# Shaping a nanobody against a Sulfurimonas DUF255 protein

The target is a DUF255 domain-containing protein from Sulfurimonas, possibly just one domain of it. The site spans a strand, the helix that follows it and neighbouring loops, mixing nonpolar side chains with accessible backbone.

Target sequence: MKNIILILLFSVFVFADGYRDFAESMSYETSYEVALKRAKEQKKNLMVLMVTNYCPWCSKFEKKTLMDADIDRAIKAKYIPLIINKEEKEFPSFLNVPVVPTTFFIEASTEKPFHQSVGFSNKIDFKNLLDALK

Starting nanobody: QVQLQESGGGLVQAGGSLRLSCAASGSLAGFGQVGWYRQAPGKQRELVAHSTLGFSSLYADSVKGRFTISRDNAKNTVYLQMNSLKPEDTAVYYCNAVTPLGADGAGKYWGQGTQVTVSS

Here is the predicted structure of the unmutated complex.
Amino acid sequence: MKNIILILLFSVFVFADGYRDFAESMSYETSYEVALKRAKEQKKNLMVLMVTNYCPWCSKFEKKTLMDADIDRAIKAKYIPLIINKEEKEFPSFLNVPVVPTTFFIEASTEKPFHQSVGFSNKIDFKNLLDALK
Amino acid sequence: QVQLQESGGGLVQAGGSLRLSCAASGSLAGFGQVGWYRQAPGKQRELVAHSTLGFSSLYADSVKGRFTISRDNAKNTVYLQMNSLKPEDTAVYYCNAVTPLGADGAGKYWGQGTQVTVSS
Repeated sequence: MKNIILILLFSVFVFADGYRDFAESMSYETSYEVALKRAKEQKKNLMVLMVTNYCPWCSKFEKKTLMDADIDRAIKAKYIPLIINKEEKEFPSFLNVPVVPTTFFIEASTEKPFHQSVGFSNKIDFKNLLDALK
Repeated sequence: QVQLQESGGGLVQAGGSLRLSCAASGSLAGFGQVGWYRQAPGKQRELVAHSTLGFSSLYADSVKGRFTISRDNAKNTVYLQMNSLKPEDTAVYYCNAVTPLGADGAGKYWGQGTQVTVSS
């Protein structure tokens, strides 16, 4: 029975790089310029999630809230979702925040943020926020 | 560590007004985000008002034009002015604040809640 080693390797990998795995599995953009272009083409705004390399609250927000199918559908109905790791990507300076996770809602035509949500939000609170946004 | 304490709830007739207060034990100048939420018996908590520094406040559709969130950083207090109250506004109201000083996003603070009851 050789399954113990595989289980341990799988567990370690989950902690190392949730940001990229999340972006791939949820089809989030990772480049501001690409996301902005797509938002303009689709006549949608941007939702930008700011994260860092090690951020347990970012991972919790991703897994407990943003991966929910109803939440994801509500986001993508209005926005092109974009995730930016502050430590690994260049980004416009107005997105530089001291607290992560932080979510910006940006009007694509003007590149002006019209709202910001700071910190982790559970599914209920985040859905309420999305419903209150334009 | 910050504590939030709501006050100003009570019983009011439909069409009346109340002002809720949320006093913070620390400086609100360090809080980039404040909000009001409510929960009626048997229902999920819902957003009432959401305010992030530098942005226009957001309101639930059910309260737009009737409720106003504001803050007074000198008094470390968040307010919710509630006008034209309806029986469906009956709920426990909670304030919430988030500090921009925490790097890990764990700094959300909630009050204990204040009851608002609107009689028909």

All structures and effects on binding here are computed from a model of the interface, and none is measured. Numbering runs sequentially along each chain rather than following an antibody scheme. Mutations are always in the binder, and each is judged against the parent, meaning the best design so far.

At the start, the binder's framework leans on the target's helix at Ile124, Asp125 and Asn128. CDR1 and CDR2 cover the target's strand from Pro113 to Val118, while CDR3 reaches toward its Trp57, Val100 and Phe120.

## CDR3 and CDR1 around the target's loops and strand

The first trial is Ala106Tyr, in CDR3, where alanine only grazes the target's Trp57. The modelled interaction gets stronger, and this becomes the parent. Tyrosine lies against the target's Trp57, Val99 and Gly119 and hydrogen bonds to the backbone of its Phe120. The ring probably fills space that alanine leaves empty, outweighing a lost hydrogen bond between binder Lys108 and target Ser121.

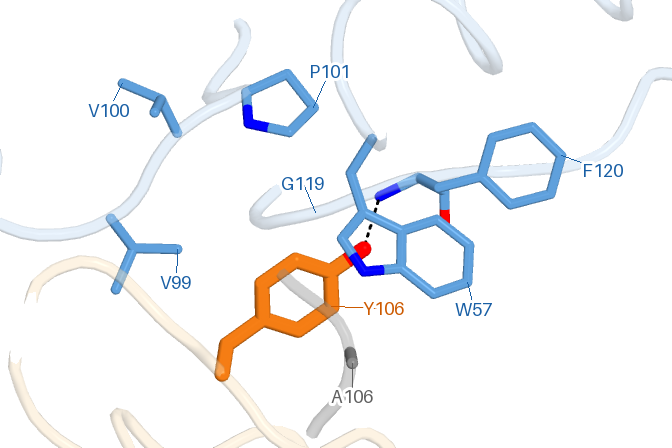
Ala106Tyr near target Trp57, Val99, Gly119 and Phe120, with the old binder overlaid on the new pose (old side chain gray, new orange, target blue). Dashes in these pictures mark polar contacts in a single prediction; the discussion ignores those that don't recur across predictions.

Pro100Arg changes a CDR3 proline that rests on the target's Val99. It is predicted to be harmless but no improvement, so proline stays. Arginine touches target Pro98 instead, and binder Gln33 picks up target Ser117. This looks like an even exchange, with no partner for the new charge.

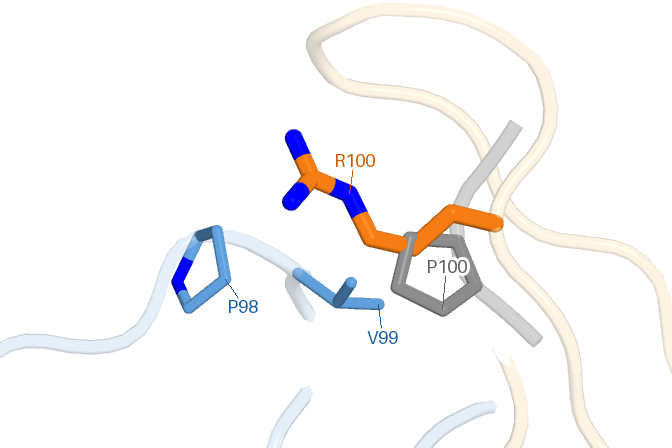
Pro100Arg beside target Pro98 and Val99.

In CDR1, Gln33Phe replaces a glutamine that touches the target's Val118 and hydrogen bonds to its backbone. The variant ranks far worse, and the model cannot place it reliably. Phenylalanine cannot supply that bond and may be too bulky, though without a trustworthy structure both explanations are guesses.

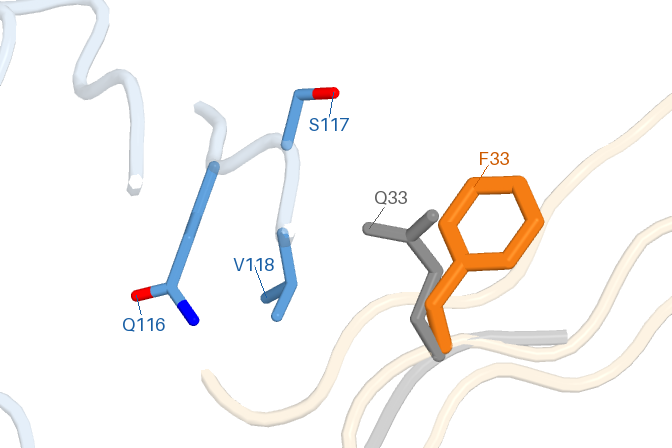
Gln33Phe overlaid on the parent's pose, near target Gln116, Ser117 and Val118.

## The CDR3 patch between target Trp57 and Val100

Asp104Tyr alters a residue that only brushes the target's Pro98, Val99 and Val100. The mutation is predicted to be helpful and joins Tyr106 in the parent. The new tyrosine contacts target Thr52, Lys86, Pro98 and Val100, and its backbone hydrogen bonds to that of Val100. A broad ring likely suits this largely nonpolar surface better than a short carboxylate that prefers water.

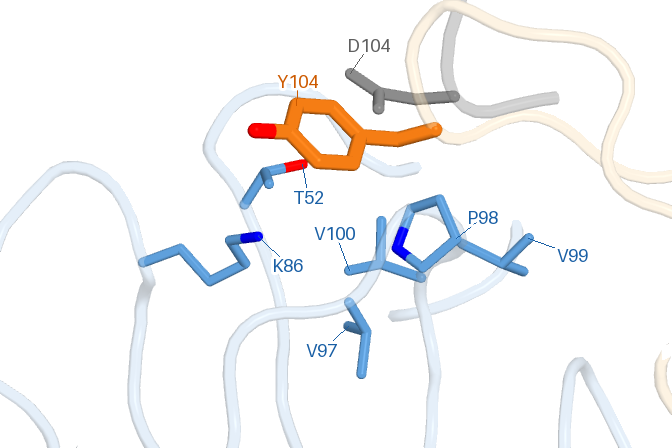
Asp104Tyr among target Thr52, Lys86, Pro98 and Val100.

Tyr106Asn swaps out the ring that meets target Trp57, Val99, Gly119 and the Phe120 backbone. The modelled interaction gets much weaker, so tyrosine stays. Asparagine keeps only Trp57, while binder Tyr104 loses target Thr52 and Lys86, and binder Leu47 loses target Leu129. New hydrogen bonds from binder Arg45 and Lys108 do not make up for it. The ring at 106 may therefore help seat other parts of the binder.

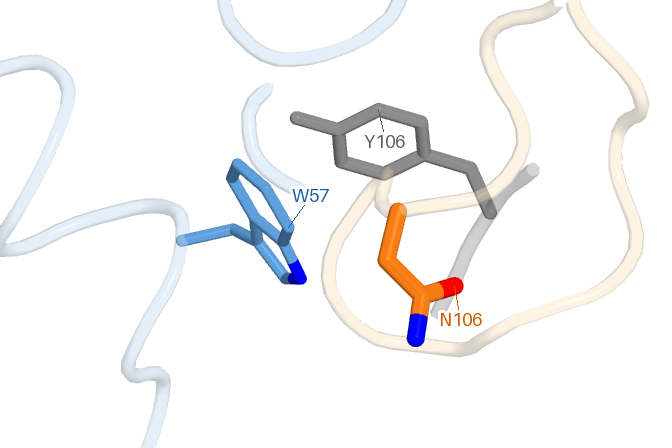
Tyr106Asn beside target Trp57, with the old binder overlaid on the new pose.

Tyr104Glu puts an acid in place of the ring lying on target Thr52, Lys86, Pro98 and Val100. It ranks worse and is dropped. Glutamate finds no lasting contact, even with the target's Lys86 in the area. Together with the original aspartate, this suggests that the patch rewards surface coverage over negative charge.

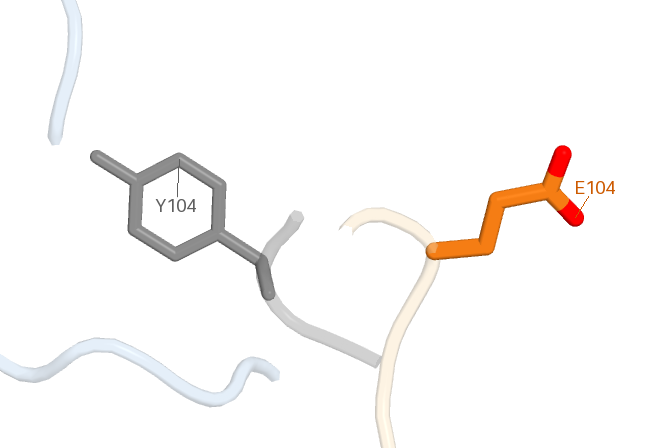
Tyr104Glu, with the old binder overlaid on the new pose and no target residue near enough to draw.

Tyr106Phe removes just the hydroxyl from the residue that touches target Trp57, Val99 and Gly119 and bonds to the Phe120 backbone. The ranking is essentially unchanged, and the parent keeps tyrosine. Phenylalanine touches all of these residues without the hydrogen bond, while binder Tyr104 gains a backbone bond to target Pro98. The ring seems to be what matters.

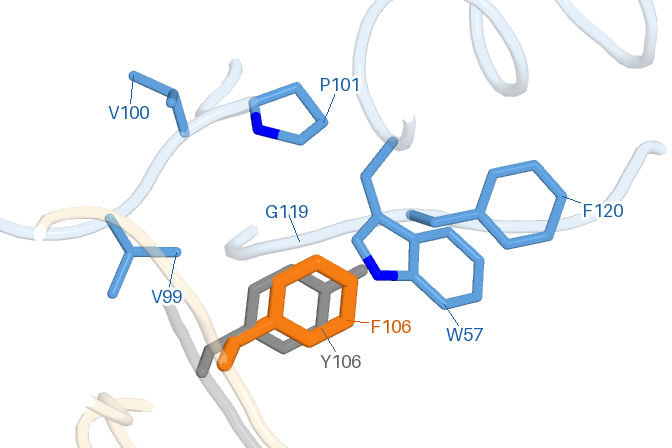
Tyr106Phe among target Trp57, Val99, Gly119 and Phe120.

Tyr106Lys brings a flexible, charged chain to the same spot by target Trp57, Val99, Gly119 and Phe120. This is predicted to be very harmful, and no dependable complex emerges. Presumably lysine has the length but lacks the flat face, and its charge would be costly to bury.

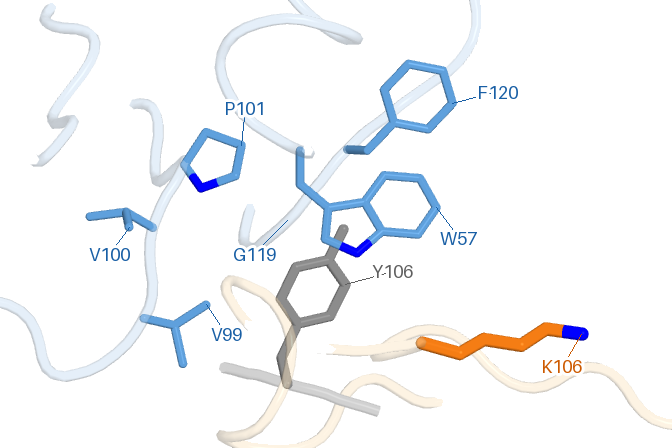
Tyr106Lys overlaid on the parent's pose, near target Trp57, Val99, Gly119 and Phe120.

## CDR2 along the strand and helix, and the CDR3 rings

Phe55Tyr adds a hydroxyl to the CDR2 ring that spans the target's Pro113, Phe114, His115 and Gln116. The modelled interaction holds steady, so phenylalanine remains. Tyrosine keeps those contacts and adds a hydrogen bond to Gln116, which may be worth little more than the bonds to water it replaces.

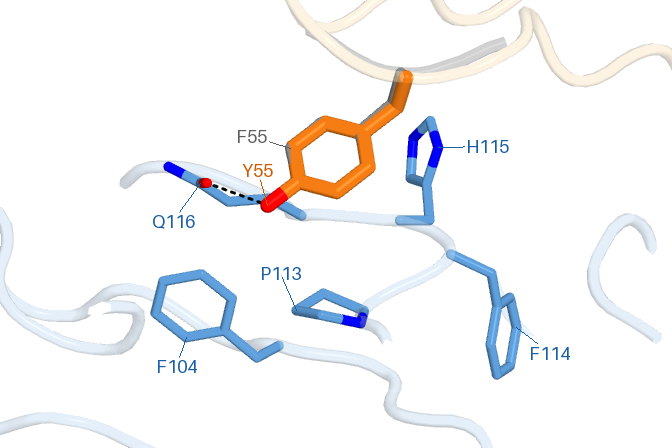
Phe55Tyr along target Pro113 to Gln116.

Tyr104Phe makes the reverse swap in CDR3, on the ring covering target Thr52, Lys86, Pro98 and Val100. It ranks about level with the parent, which is retained. The same contacts persist, including the backbone bond to Val100, so the hydroxyl appears dispensable here too.

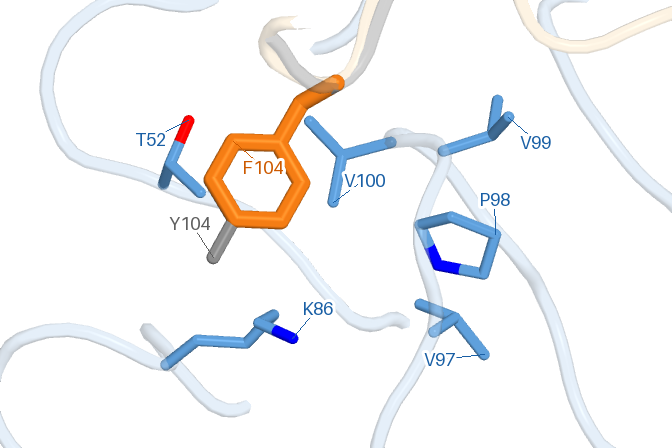
Tyr104Phe among target Thr52, Lys86, Pro98 and Val100.

Leu58Ile reshapes a CDR2 side chain that sits against the target's His115 and Leu133. It is predicted to be harmless, without enough gain to replace leucine. Isoleucine keeps both neighbours and also reaches target Leu129 and Ala132. Either aliphatic shape seems to fit, and a longer list of contacts need not mean a better design.

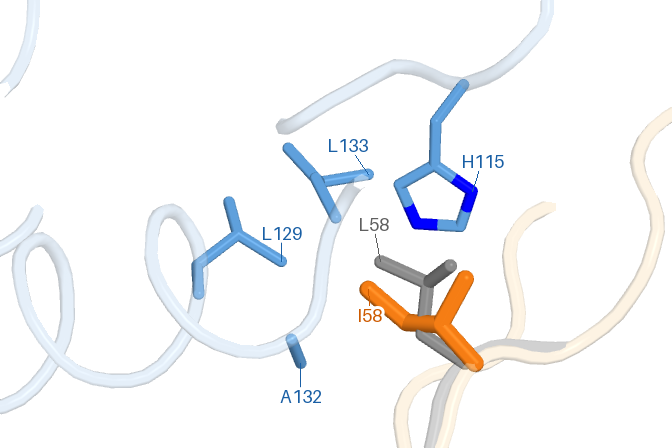
Leu58Ile beside target His115, Leu129, Ala132 and Leu133.

Leu58Phe places a ring at that same position, between target His115 and Leu133. The variant ranks far worse, with no reliable binding arrangement. Since isoleucine is tolerated, the likely trouble is that a larger, rigid side chain crowds the space between strand and helix.

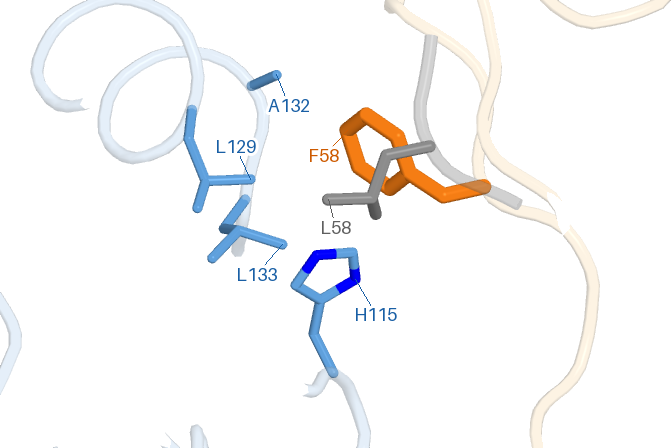
Leu58Phe beside target His115, Leu129, Ala132 and Leu133.

Back in CDR3, Tyr106Ile offers a branched hydrophobe in place of the ring against target Trp57, Val99, Gly119 and Phe120. The modelled interaction weakens sharply, and the mutation is discarded. Isoleucine reaches only Val99. Binder Gln33, Leu47 and Tyr104 also lose contacts, although binder Arg45 gains a hydrogen bond. Hydrophobicity alone appears insufficient without an aromatic ring's reach and flatness.

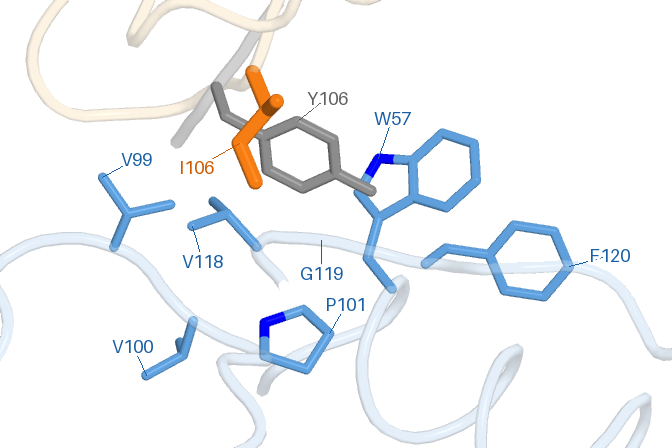
Tyr106Ile near target Trp57, Val99, Gly119 and Phe120.

## CDR2 and CDR1 along target His115 to Val118

Thr52Pro changes the binder's CDR2 threonine, which touches target Gln116 and hydrogen bonds to its backbone. The variant ranks better and becomes the parent. Proline gives up the bond but lies against target His115 and Gln116, while binder His50 shifts its packing from target His115 to Ser117. The contacts do not clearly explain the gain, though proline may stiffen the loop in a useful shape.

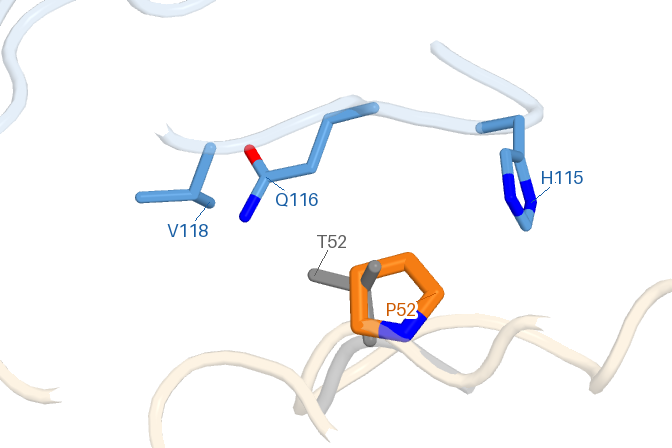
Thr52Pro beside target His115, Gln116 and Val118.

Phe55Gln replaces the CDR2 ring, which in this parent touches target Phe104 as well as Pro113 to Gln116. It is predicted to be strongly harmful, so phenylalanine stays. Glutamine keeps only His115 and Gln116, and a new backbone bond from binder Ser56 to target His115 does not compensate. Covering the target's Phe104, Pro113 and Phe114 probably takes a broad, nonpolar face.

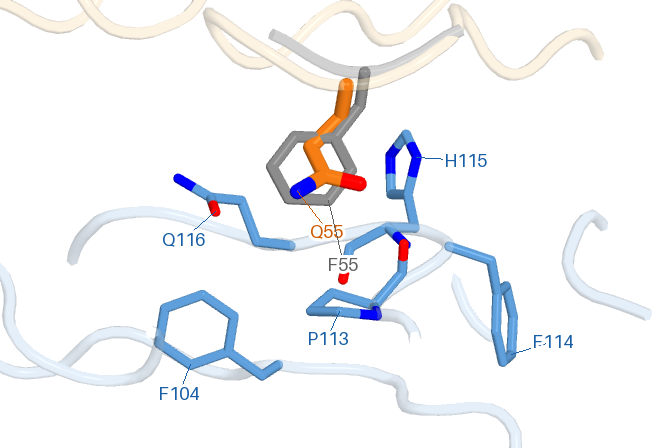
Phe55Gln near target Phe104 and Pro113 to Gln116.

Gly32Leu adds a side chain in CDR1, where glycine makes only glancing contact with target Val118. The ranking hardly moves, and glycine is kept. Leucine reaches target Pro98 and Val99, but binder Pro100 loses its own contact with Val99, so one contact may simply displace another.

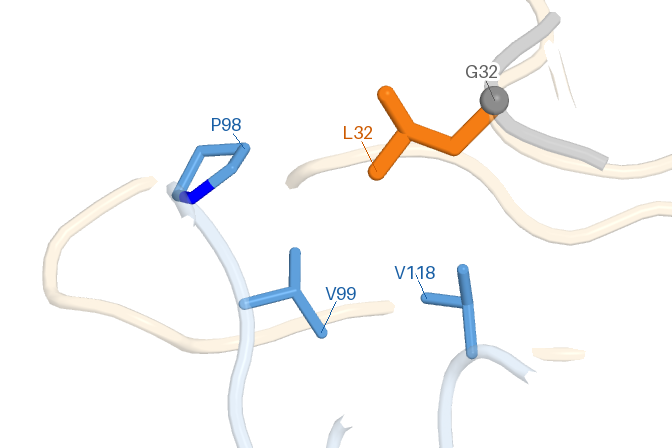
Gly32Leu near target Pro98, Val99 and Val118.

## What the whole interface asks of a binder

The best design is Thr52Pro + Asp104Tyr + Ala106Tyr. It ranks far better than the start, and its predicted interface is confident.

Final nanobody: QVQLQESGGGLVQAGGSLRLSCAASGSLAGFGQVGWYRQAPGKQRELVAHSPLGFSSLYADSVKGRFTISRDNAKNTVYLQMNSLKPEDTAVYYCNAVTPLGAYGYGKYWGQGTQVTVSS

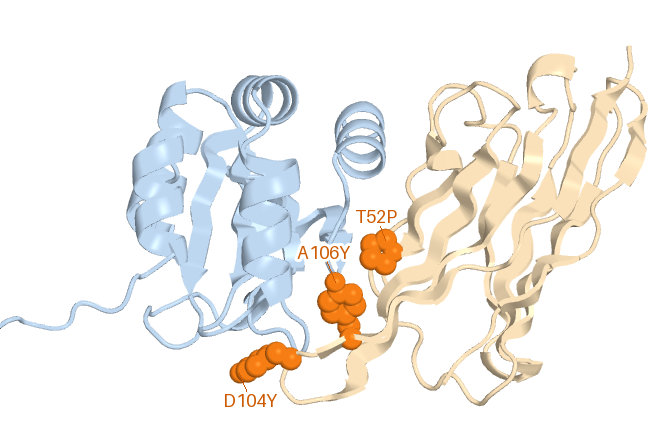
The final complex, with the target pale blue, the binder pale orange and the mutated side chains as orange spheres.

The predictions favor aromatic rings at three binder positions: 106 against target Trp57 and Val99, 104 against target Pro98 and Val100, and 55 along target Pro113 to Gln116. Tyrosine and phenylalanine do about equally well at each. They also favor proline over threonine at binder 52, leucine or isoleucine at 58, and keeping Gln33, which bonds to the target's Val118 backbone. Binder positions 32 and 100 tolerate the one alternative tried at each. The framework contacts, including the salt bridge from binder Arg45 to target Asp125, remain in the final model but are untested by mutation.

The predictions argue against small, aliphatic or charged replacements for the ring at binder 106, acids at 104, glutamine at 55, and phenylalanine at 33 or 58. This target appears to want flat rings on its broad nonpolar patches and slimmer side chains where space is limited.